Target, an archaeal ferredoxin (possibly one domain of it): MKVLINRENCIGCGVCEALCPEVFEIDEDGFSKVKEPYRKGGPERGEVGEHLKGCVEEASSSCPVSVITVED

Starting antibody Fv: VH: EVQLQQSGPGLVKPSQTLSLTCAISGDSVSKIVVHWNWIRQSPSRGLEWLGRTYYGPSWRNDYAVSVKSRITINPDTSKNQFSLQLNSVTPEDTAVYYCARQLFLGELGGGGVIVDVWGQGTMVTVSS VL: QAVVTQPASVSGSPGQSITISCTGTSSEFRNENVISWYQQHPGKAPKLIIYEVSKRPSGISYRFSGSKSGNTASLTISGLQAEDEANYYCSSYYGRLSFGGGTKVTVL

Structure prediction before any mutation:
């Protein structure tokens, strides 16, 4: 499962980190990034296994500005 | 029905510390992704955000640059409250101080960022 | 100067429509979901009247409406009434909560 963050439109609210802290964290600039174990290239891109699908989808649907995209 | 009840002194002398408390009923200060804010209002500056505390997944505090060196906001989970301390006050800190709950609405909630519950306000005068 | 700018005052006669502008930077206003409006009567705390640019919470009159074009959001009060005389603040969120300078509405 692929994860993409539109970091340009992120508002830095911390919702993604709160709902899926295994995958997401707020960086020093105050915006969402994919954590190192799951990162693929840049901080905006990741790939996760099926066991993390639930929390990643919850973070995506709960984002107030809809910046997290999830693809199978 | 969430309510915020403020307490603290209305008169503070210059160079001393302003201390206010906001008691929460109908919600929890540790409720995940809810931001608990202090905001003040004066005729010259209007509504001015001072800072916040929130839990997710650890406690985080953020402060406005204008007061960052003098401000502390602390949650108290046992009393279900959060506090404001502003050190070294001057007459320019004279204002009505509000605590407020801020929510982030997801796709199911229609999206958005709202400040939906406000305390009653505390008029604080800084004067010798 | 505030990151978000409003006119200091707007006036109108009963029954008229008035509009209050709120202008921000591109970064502040990129996400329309973060734009809200608050009404404040003297001696009272602010009250949410519009969120997500144009949505009304339950209990808010249909006379209040909101819109956005580019970096300017607008609050319109139609059928202006005496009780609409108050201060109005827009807000945005980019890393933190921000408020406009406020607009005093006077009903003539």

The site centered on the ferredoxin's Ile11–Gly14 loop and the helix after it, flanked by Glu8–Asn9, Asp29–Phe31 and Ser60–Ser66. Antibody residues are marked heavy or light and numbered sequentially along each chain; unmarked residues are the target's. Every structure and binding effect described here was computed, and none was measured.

Light Gly95→Tyr, in CDR-L3, left the score about level with the starting design. The tyrosine kept the backbone hydrogen bond to Ile11 and packed against Ile11, Gly12, Gly30 and Phe31. However, light Tyr94 lost Phe31, so the gain may have been offset.

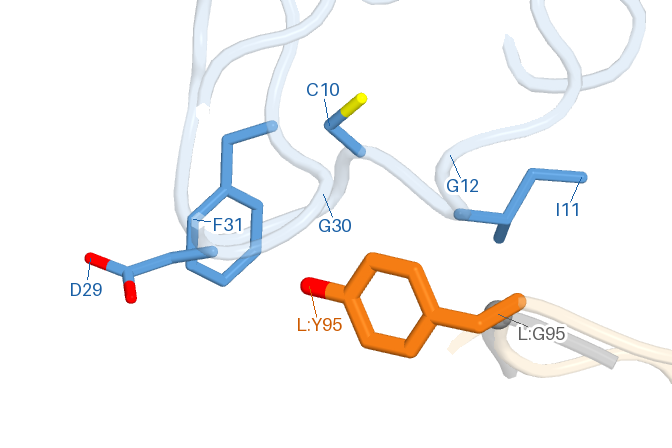
Light Gly95→Tyr near Ile11, Gly12 and Phe31, with the old side chain gray, the new one orange and target residues blue. In every panel, a dashed line is a polar contact in that particular model; some don't hold up in repeat predictions, and the text doesn't count them.

Light Asn31→Ser, in CDR-L1, made little predicted difference. Serine still touched Val65 but gave up the hydrogen bond to the Asn9 backbone, which apparently mattered little.

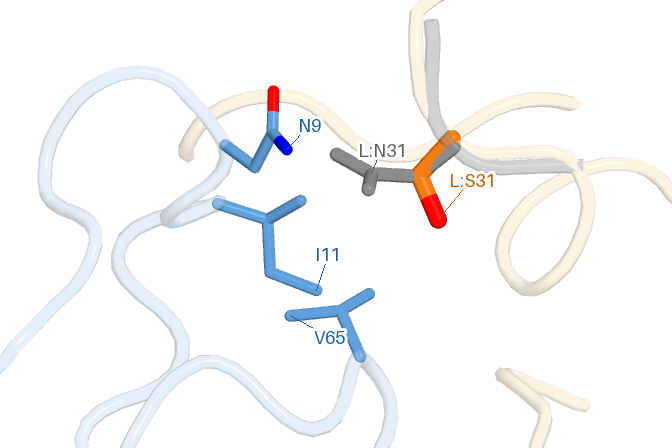
Light Asn31→Ser beside Asn9, Ile11 and Val65.

Heavy Gly56→Asp, in CDR-H2, was predicted to destabilize the complex. The glycine had only grazed Glu17 and Ala18, and the variant could not be placed reliably. Crowding is a possible cause, perhaps compounded by repulsion from Glu17.

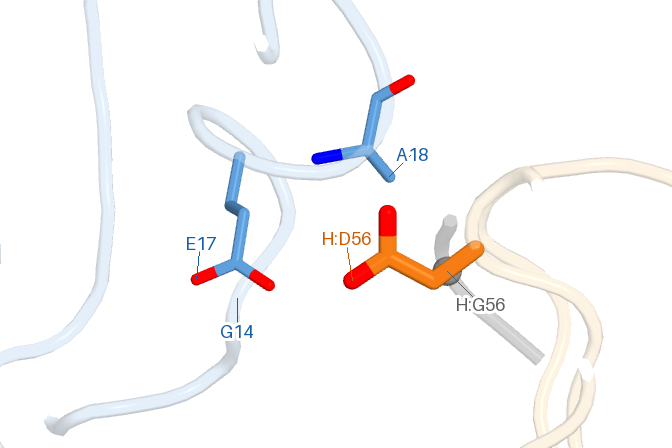
Heavy Gly56→Asp beside Gly14, Glu17 and Ala18.

Heavy Phe104→Arg, in CDR-H3, was far inferior by the score. The ring had rested on Cys13, Val15 and Pro64, a nonpolar patch that would poorly accommodate a charge. That explanation is an inference, since the variant's pose was uncertain.

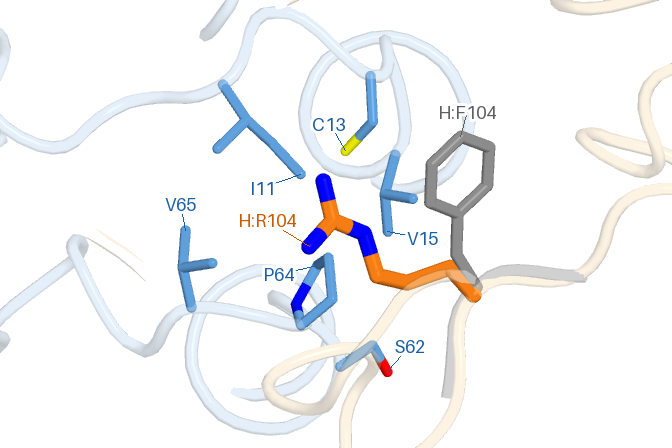
Heavy Phe104→Arg laid onto the earlier design's pose, with Cys13, Val15 and Pro64.

With light Asn31→Leu, predicted stability hardly moved. Leucine packed on Asn9 and Val65 without the old hydrogen bond, while light Arg30 traded packing on Asn9 for a hydrogen bond and light Asn33 gained contact with Val65. As with serine, the asparagine seemed replaceable.

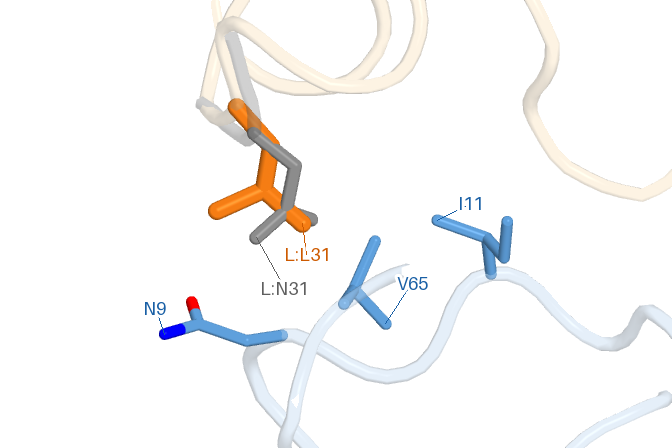
Light Asn31→Leu near Asn9, Ile11 and Val65.

Heavy His35→Trp, in CDR-H1, came out inferior by the score. Histidine had hydrogen-bonded to the Cys13 backbone, and the larger indole may not have fitted there, although no dependable pose emerged to show it.

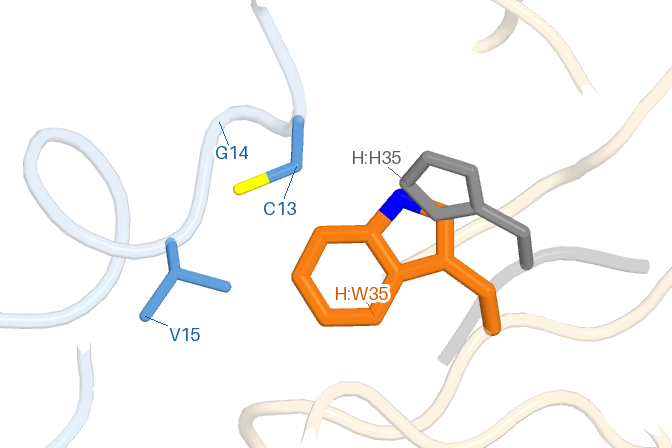
Heavy His35→Trp next to Cys13, Gly14 and Val15.

Heavy Pro57→Arg, in CDR-H2, was also predicted to destabilize the complex. Proline had packed on Glu17 and Pro21, and the variant's binding geometry was unclear. The compact ring and its restraint on the loop may have been worth more than a positive charge near Glu17.

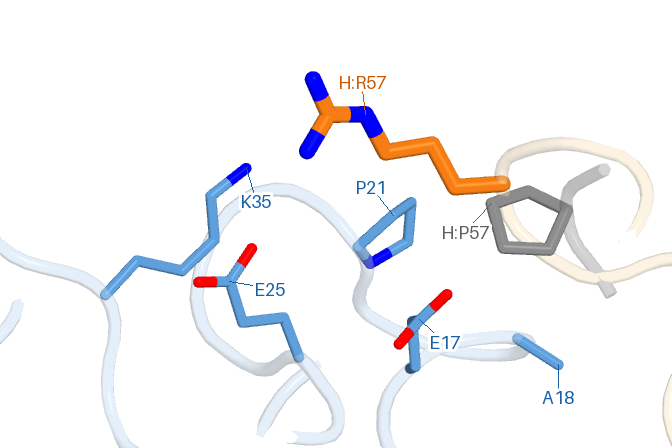
Heavy Pro57→Arg with Glu17, Ala18, Pro21 and Glu25.

Light Gly95→Arg was predicted to stabilize the complex and became the working design. Arginine kept the backbone bond to Ile11, packed on Phe31 and hydrogen-bonded to the Asp29 backbone. Unlike tyrosine, it did not cost light Tyr94 its contact with Phe31, which may explain the difference.

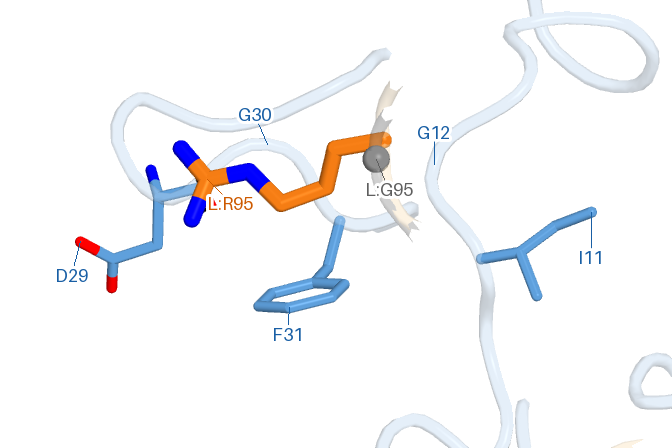
Light Gly95→Arg near Ile11, Asp29 and Phe31.

Heavy Tyr54→Arg, in CDR-H2, was superior by the score and was carried forward as well. Tyrosine had only brushed Cys13; arginine made faint contact with Cys13, Gly14, Glu17 and Ile26, and heavy His35 gained packing on Cys13. Attraction to Glu17 plausibly helped, though these contacts were too light to settle it.

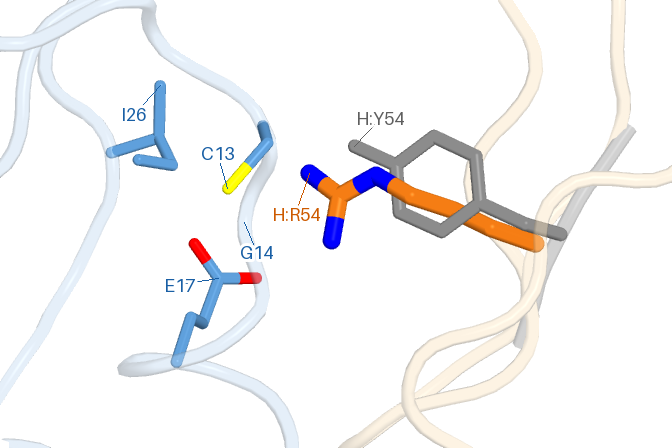
Heavy Tyr54→Arg with Cys13, Gly14, Glu17 and Ile26.

Light Arg95→Thr scored about the same as the working design, so arginine stayed. Threonine lost the bond to Asp29 but retained the Ile11 backbone bond and packing on Gly30 and Phe31. Elsewhere, heavy Gly112 gained a backbone bond to Pro64 and heavy Val33 lost Leu19. Neither the charge at light 95 nor its Asp29 bond looked essential.

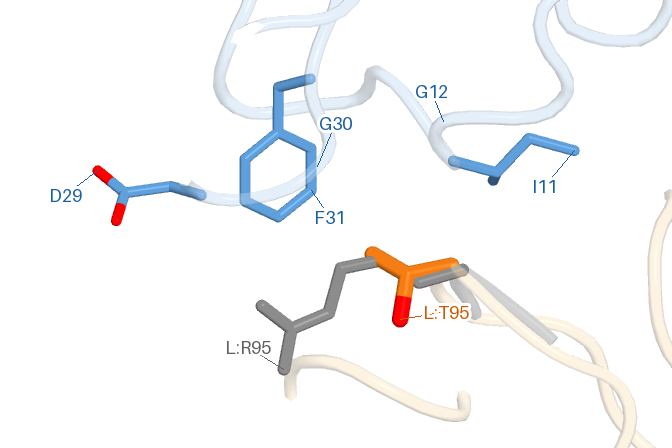
Light Arg95→Thr beside Ile11, Asp29, Gly30 and Phe31.

For heavy Gly56→Asn, the prediction was a less stable complex. Where glycine had just skimmed Ala18, asparagine packed on Glu17 and Ala18, but heavy Pro57 lost Glu17. Since neutral asparagine and acidic aspartate both fared worse, the position probably needed glycine's small size or backbone freedom.

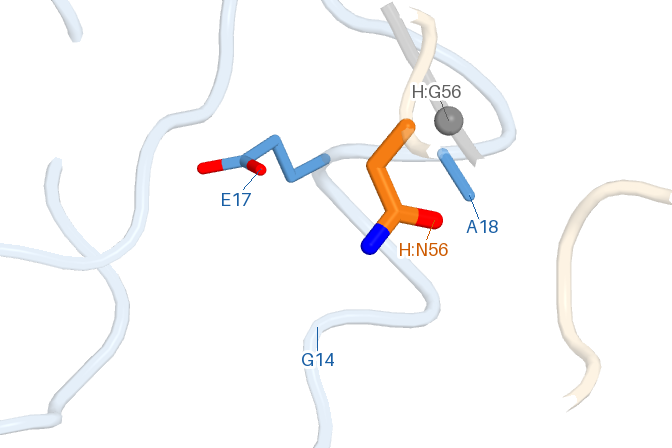
Heavy Gly56→Asn near Gly14, Glu17 and Ala18.

Heavy Arg52→Tyr, in CDR-H2, was neutral by the score. Arginine had scarcely reached Gly12, and tyrosine made no lasting contact with the target. Heavy Pro57 lost Glu17 here too, so that loss alone seemed tolerable.

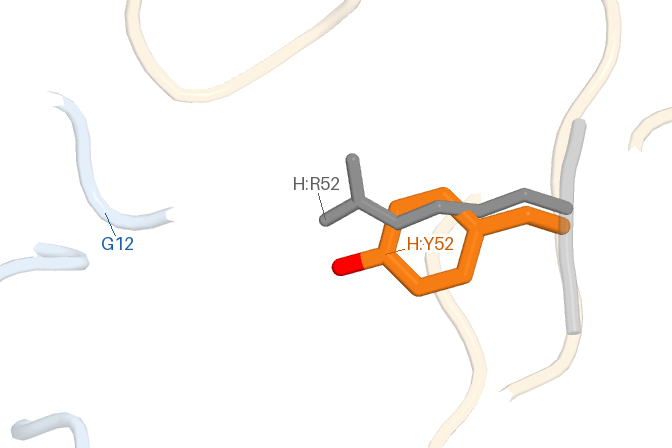
Heavy Arg52→Tyr near Gly12.

Light Tyr94→Arg, in CDR-L3, was predicted to stabilize the complex and joined the working design. Both side chains packed on Phe31, so the contacts did not explain the gain. Longer-range attraction to this acidic target is one possibility.

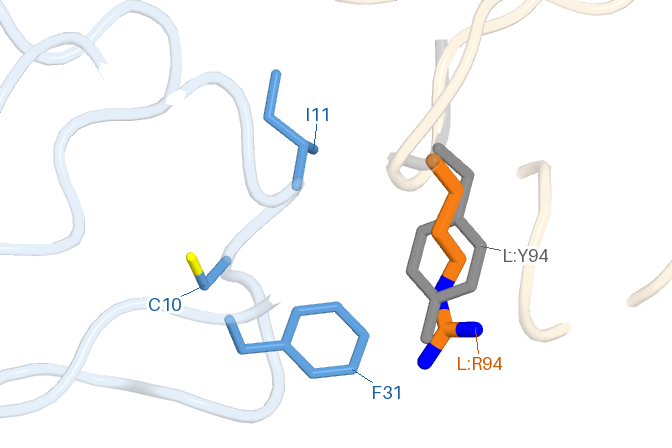
Light Tyr94→Arg with Cys10, Ile11 and Phe31.

Heavy Glu107→Lys, in CDR-H3, had no clear predicted effect despite reversing a charge. Both residues packed on Ser61 and bonded to it backbone to backbone, an interaction that needs no particular side chain. Heavy Ile32 gained Ala18, while heavy Val33 lost Val15.

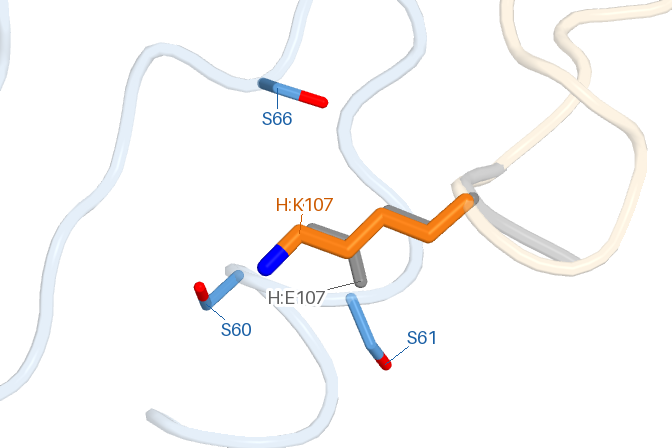
Heavy Glu107→Lys beside Ser60, Ser61 and Ser66.

The score judged heavy Gly106→Tyr, in CDR-H3, inferior. Glycine had lain lightly against Ser61, Ser62 and Cys63. Tyrosine packed on both serines, but heavy Glu107 lost its backbone bond to Ser61, heavy Ile32 lost Leu19 and heavy Pro57 lost Glu17. The ring probably pushed the loop out of position.

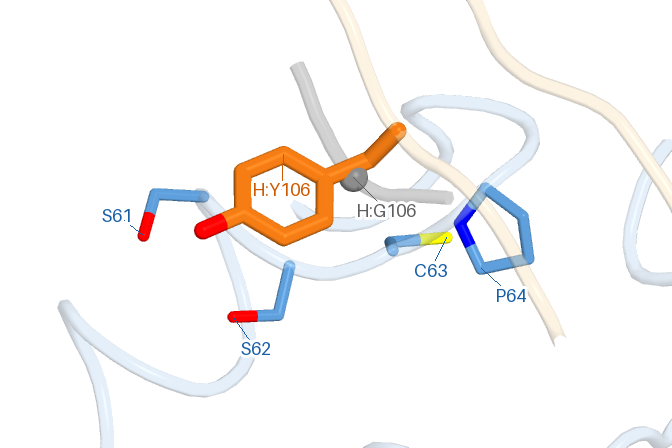
Heavy Gly106→Tyr with Ser61, Ser62, Cys63 and Pro64.

Light Glu32→Asn, in CDR-L1, left predicted stability essentially unchanged. Glutamate had made no consistent contact and asparagine only grazed Ile11, suggesting a peripheral position. Heavy Ile32 again picked up Ala18 as heavy Val33 lost Val15.

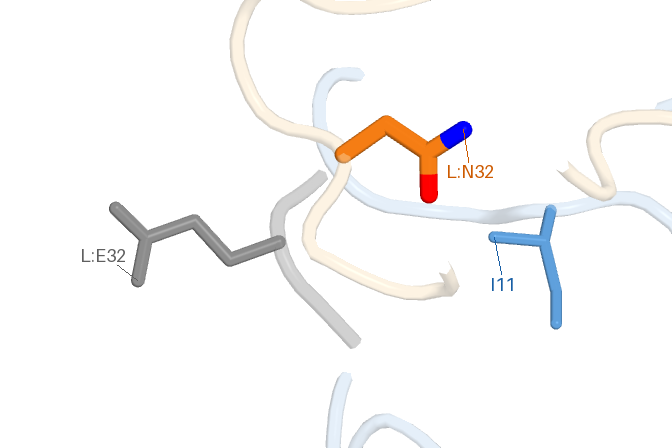
Light Glu32→Asn near Ile11, with the old binder laid onto the new pose.

Heavy Tyr55→Leu, in CDR-H2, roughly tied with the working design. Either side chain made only glancing contact with Ala18, so the ring probably contributed little, and heavy Ile32's loss of Leu19 carried no evident cost.

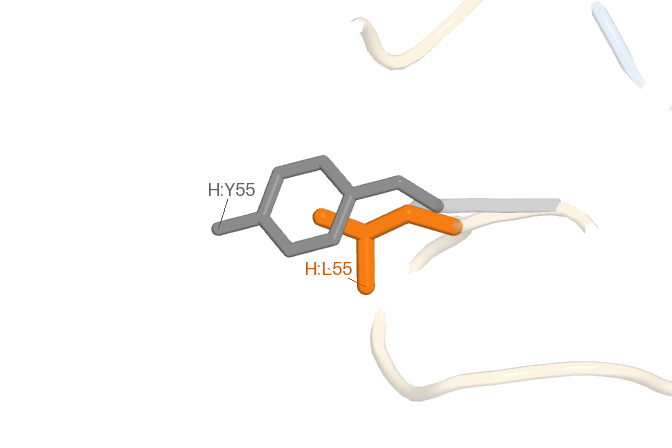
Heavy Tyr55→Leu, with no target residue close enough to be drawn.

The best design carried heavy Tyr54→Arg + light Tyr94→Arg + light Gly95→Arg. It was far superior to the start by the score, and its interface was predicted with confidence. In that model heavy Arg54 formed a salt bridge with Glu17, supporting the electrostatic reading of that change.

Final Fv: VH: EVQLQQSGPGLVKPSQTLSLTCAISGDSVSKIVVHWNWIRQSPSRGLEWLGRTRYGPSWRNDYAVSVKSRITINPDTSKNQFSLQLNSVTPEDTAVYYCARQLFLGELGGGGVIVDVWGQGTMVTVSS VL: QAVVTQPASVSGSPGQSITISCTGTSSEFRNENVISWYQQHPGKAPKLIIYEVSKRPSGISYRFSGSKSGNTASLTISGLQAEDEANYYCSSYRRRLSFGGGTKVTVL

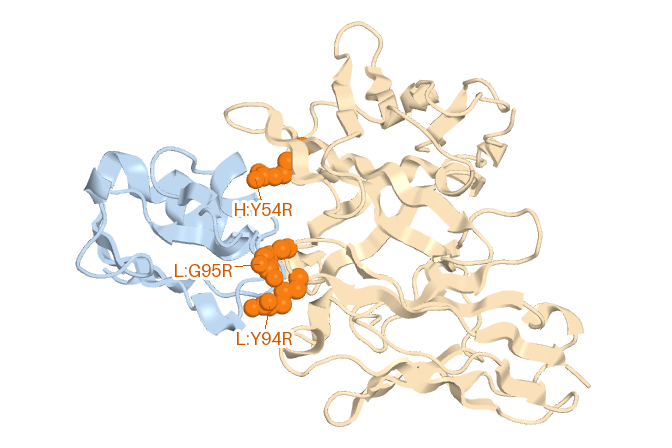
The whole final complex, with the target pale blue, the binder pale orange and the side chains that differ from the start as orange spheres.

For this target, the predictions favor a nonpolar core with arginines at selected surrounding positions. Heavy Phe104 covered Cys13, Val15 and Pro64, heavy His35 bonded to the Cys13 backbone, and compact heavy Pro57 sat on Glu17 and Pro21; all three are best kept. Heavy Val33 on Val15 and Leu19, and light Val34 and Tyr93 on Ile11, added to the modelled core, though they were never varied.

Around it, heavy Arg54 and Arg60 paired with Glu17, and light Arg30 with Glu8. By Phe31, the predictions favor arginine over tyrosine at light 94, and arginine or threonine at light 95, with its backbone bonded to Ile11. Heavy 52, 55 and 107 and light 31 and 32 tolerated the substitutions tried.

The predictions argue against arginine at heavy 104 or 57, a bulkier ring at heavy 35, and filling the space at heavy Gly56 or Gly106, where new contacts came with a lower predicted stability.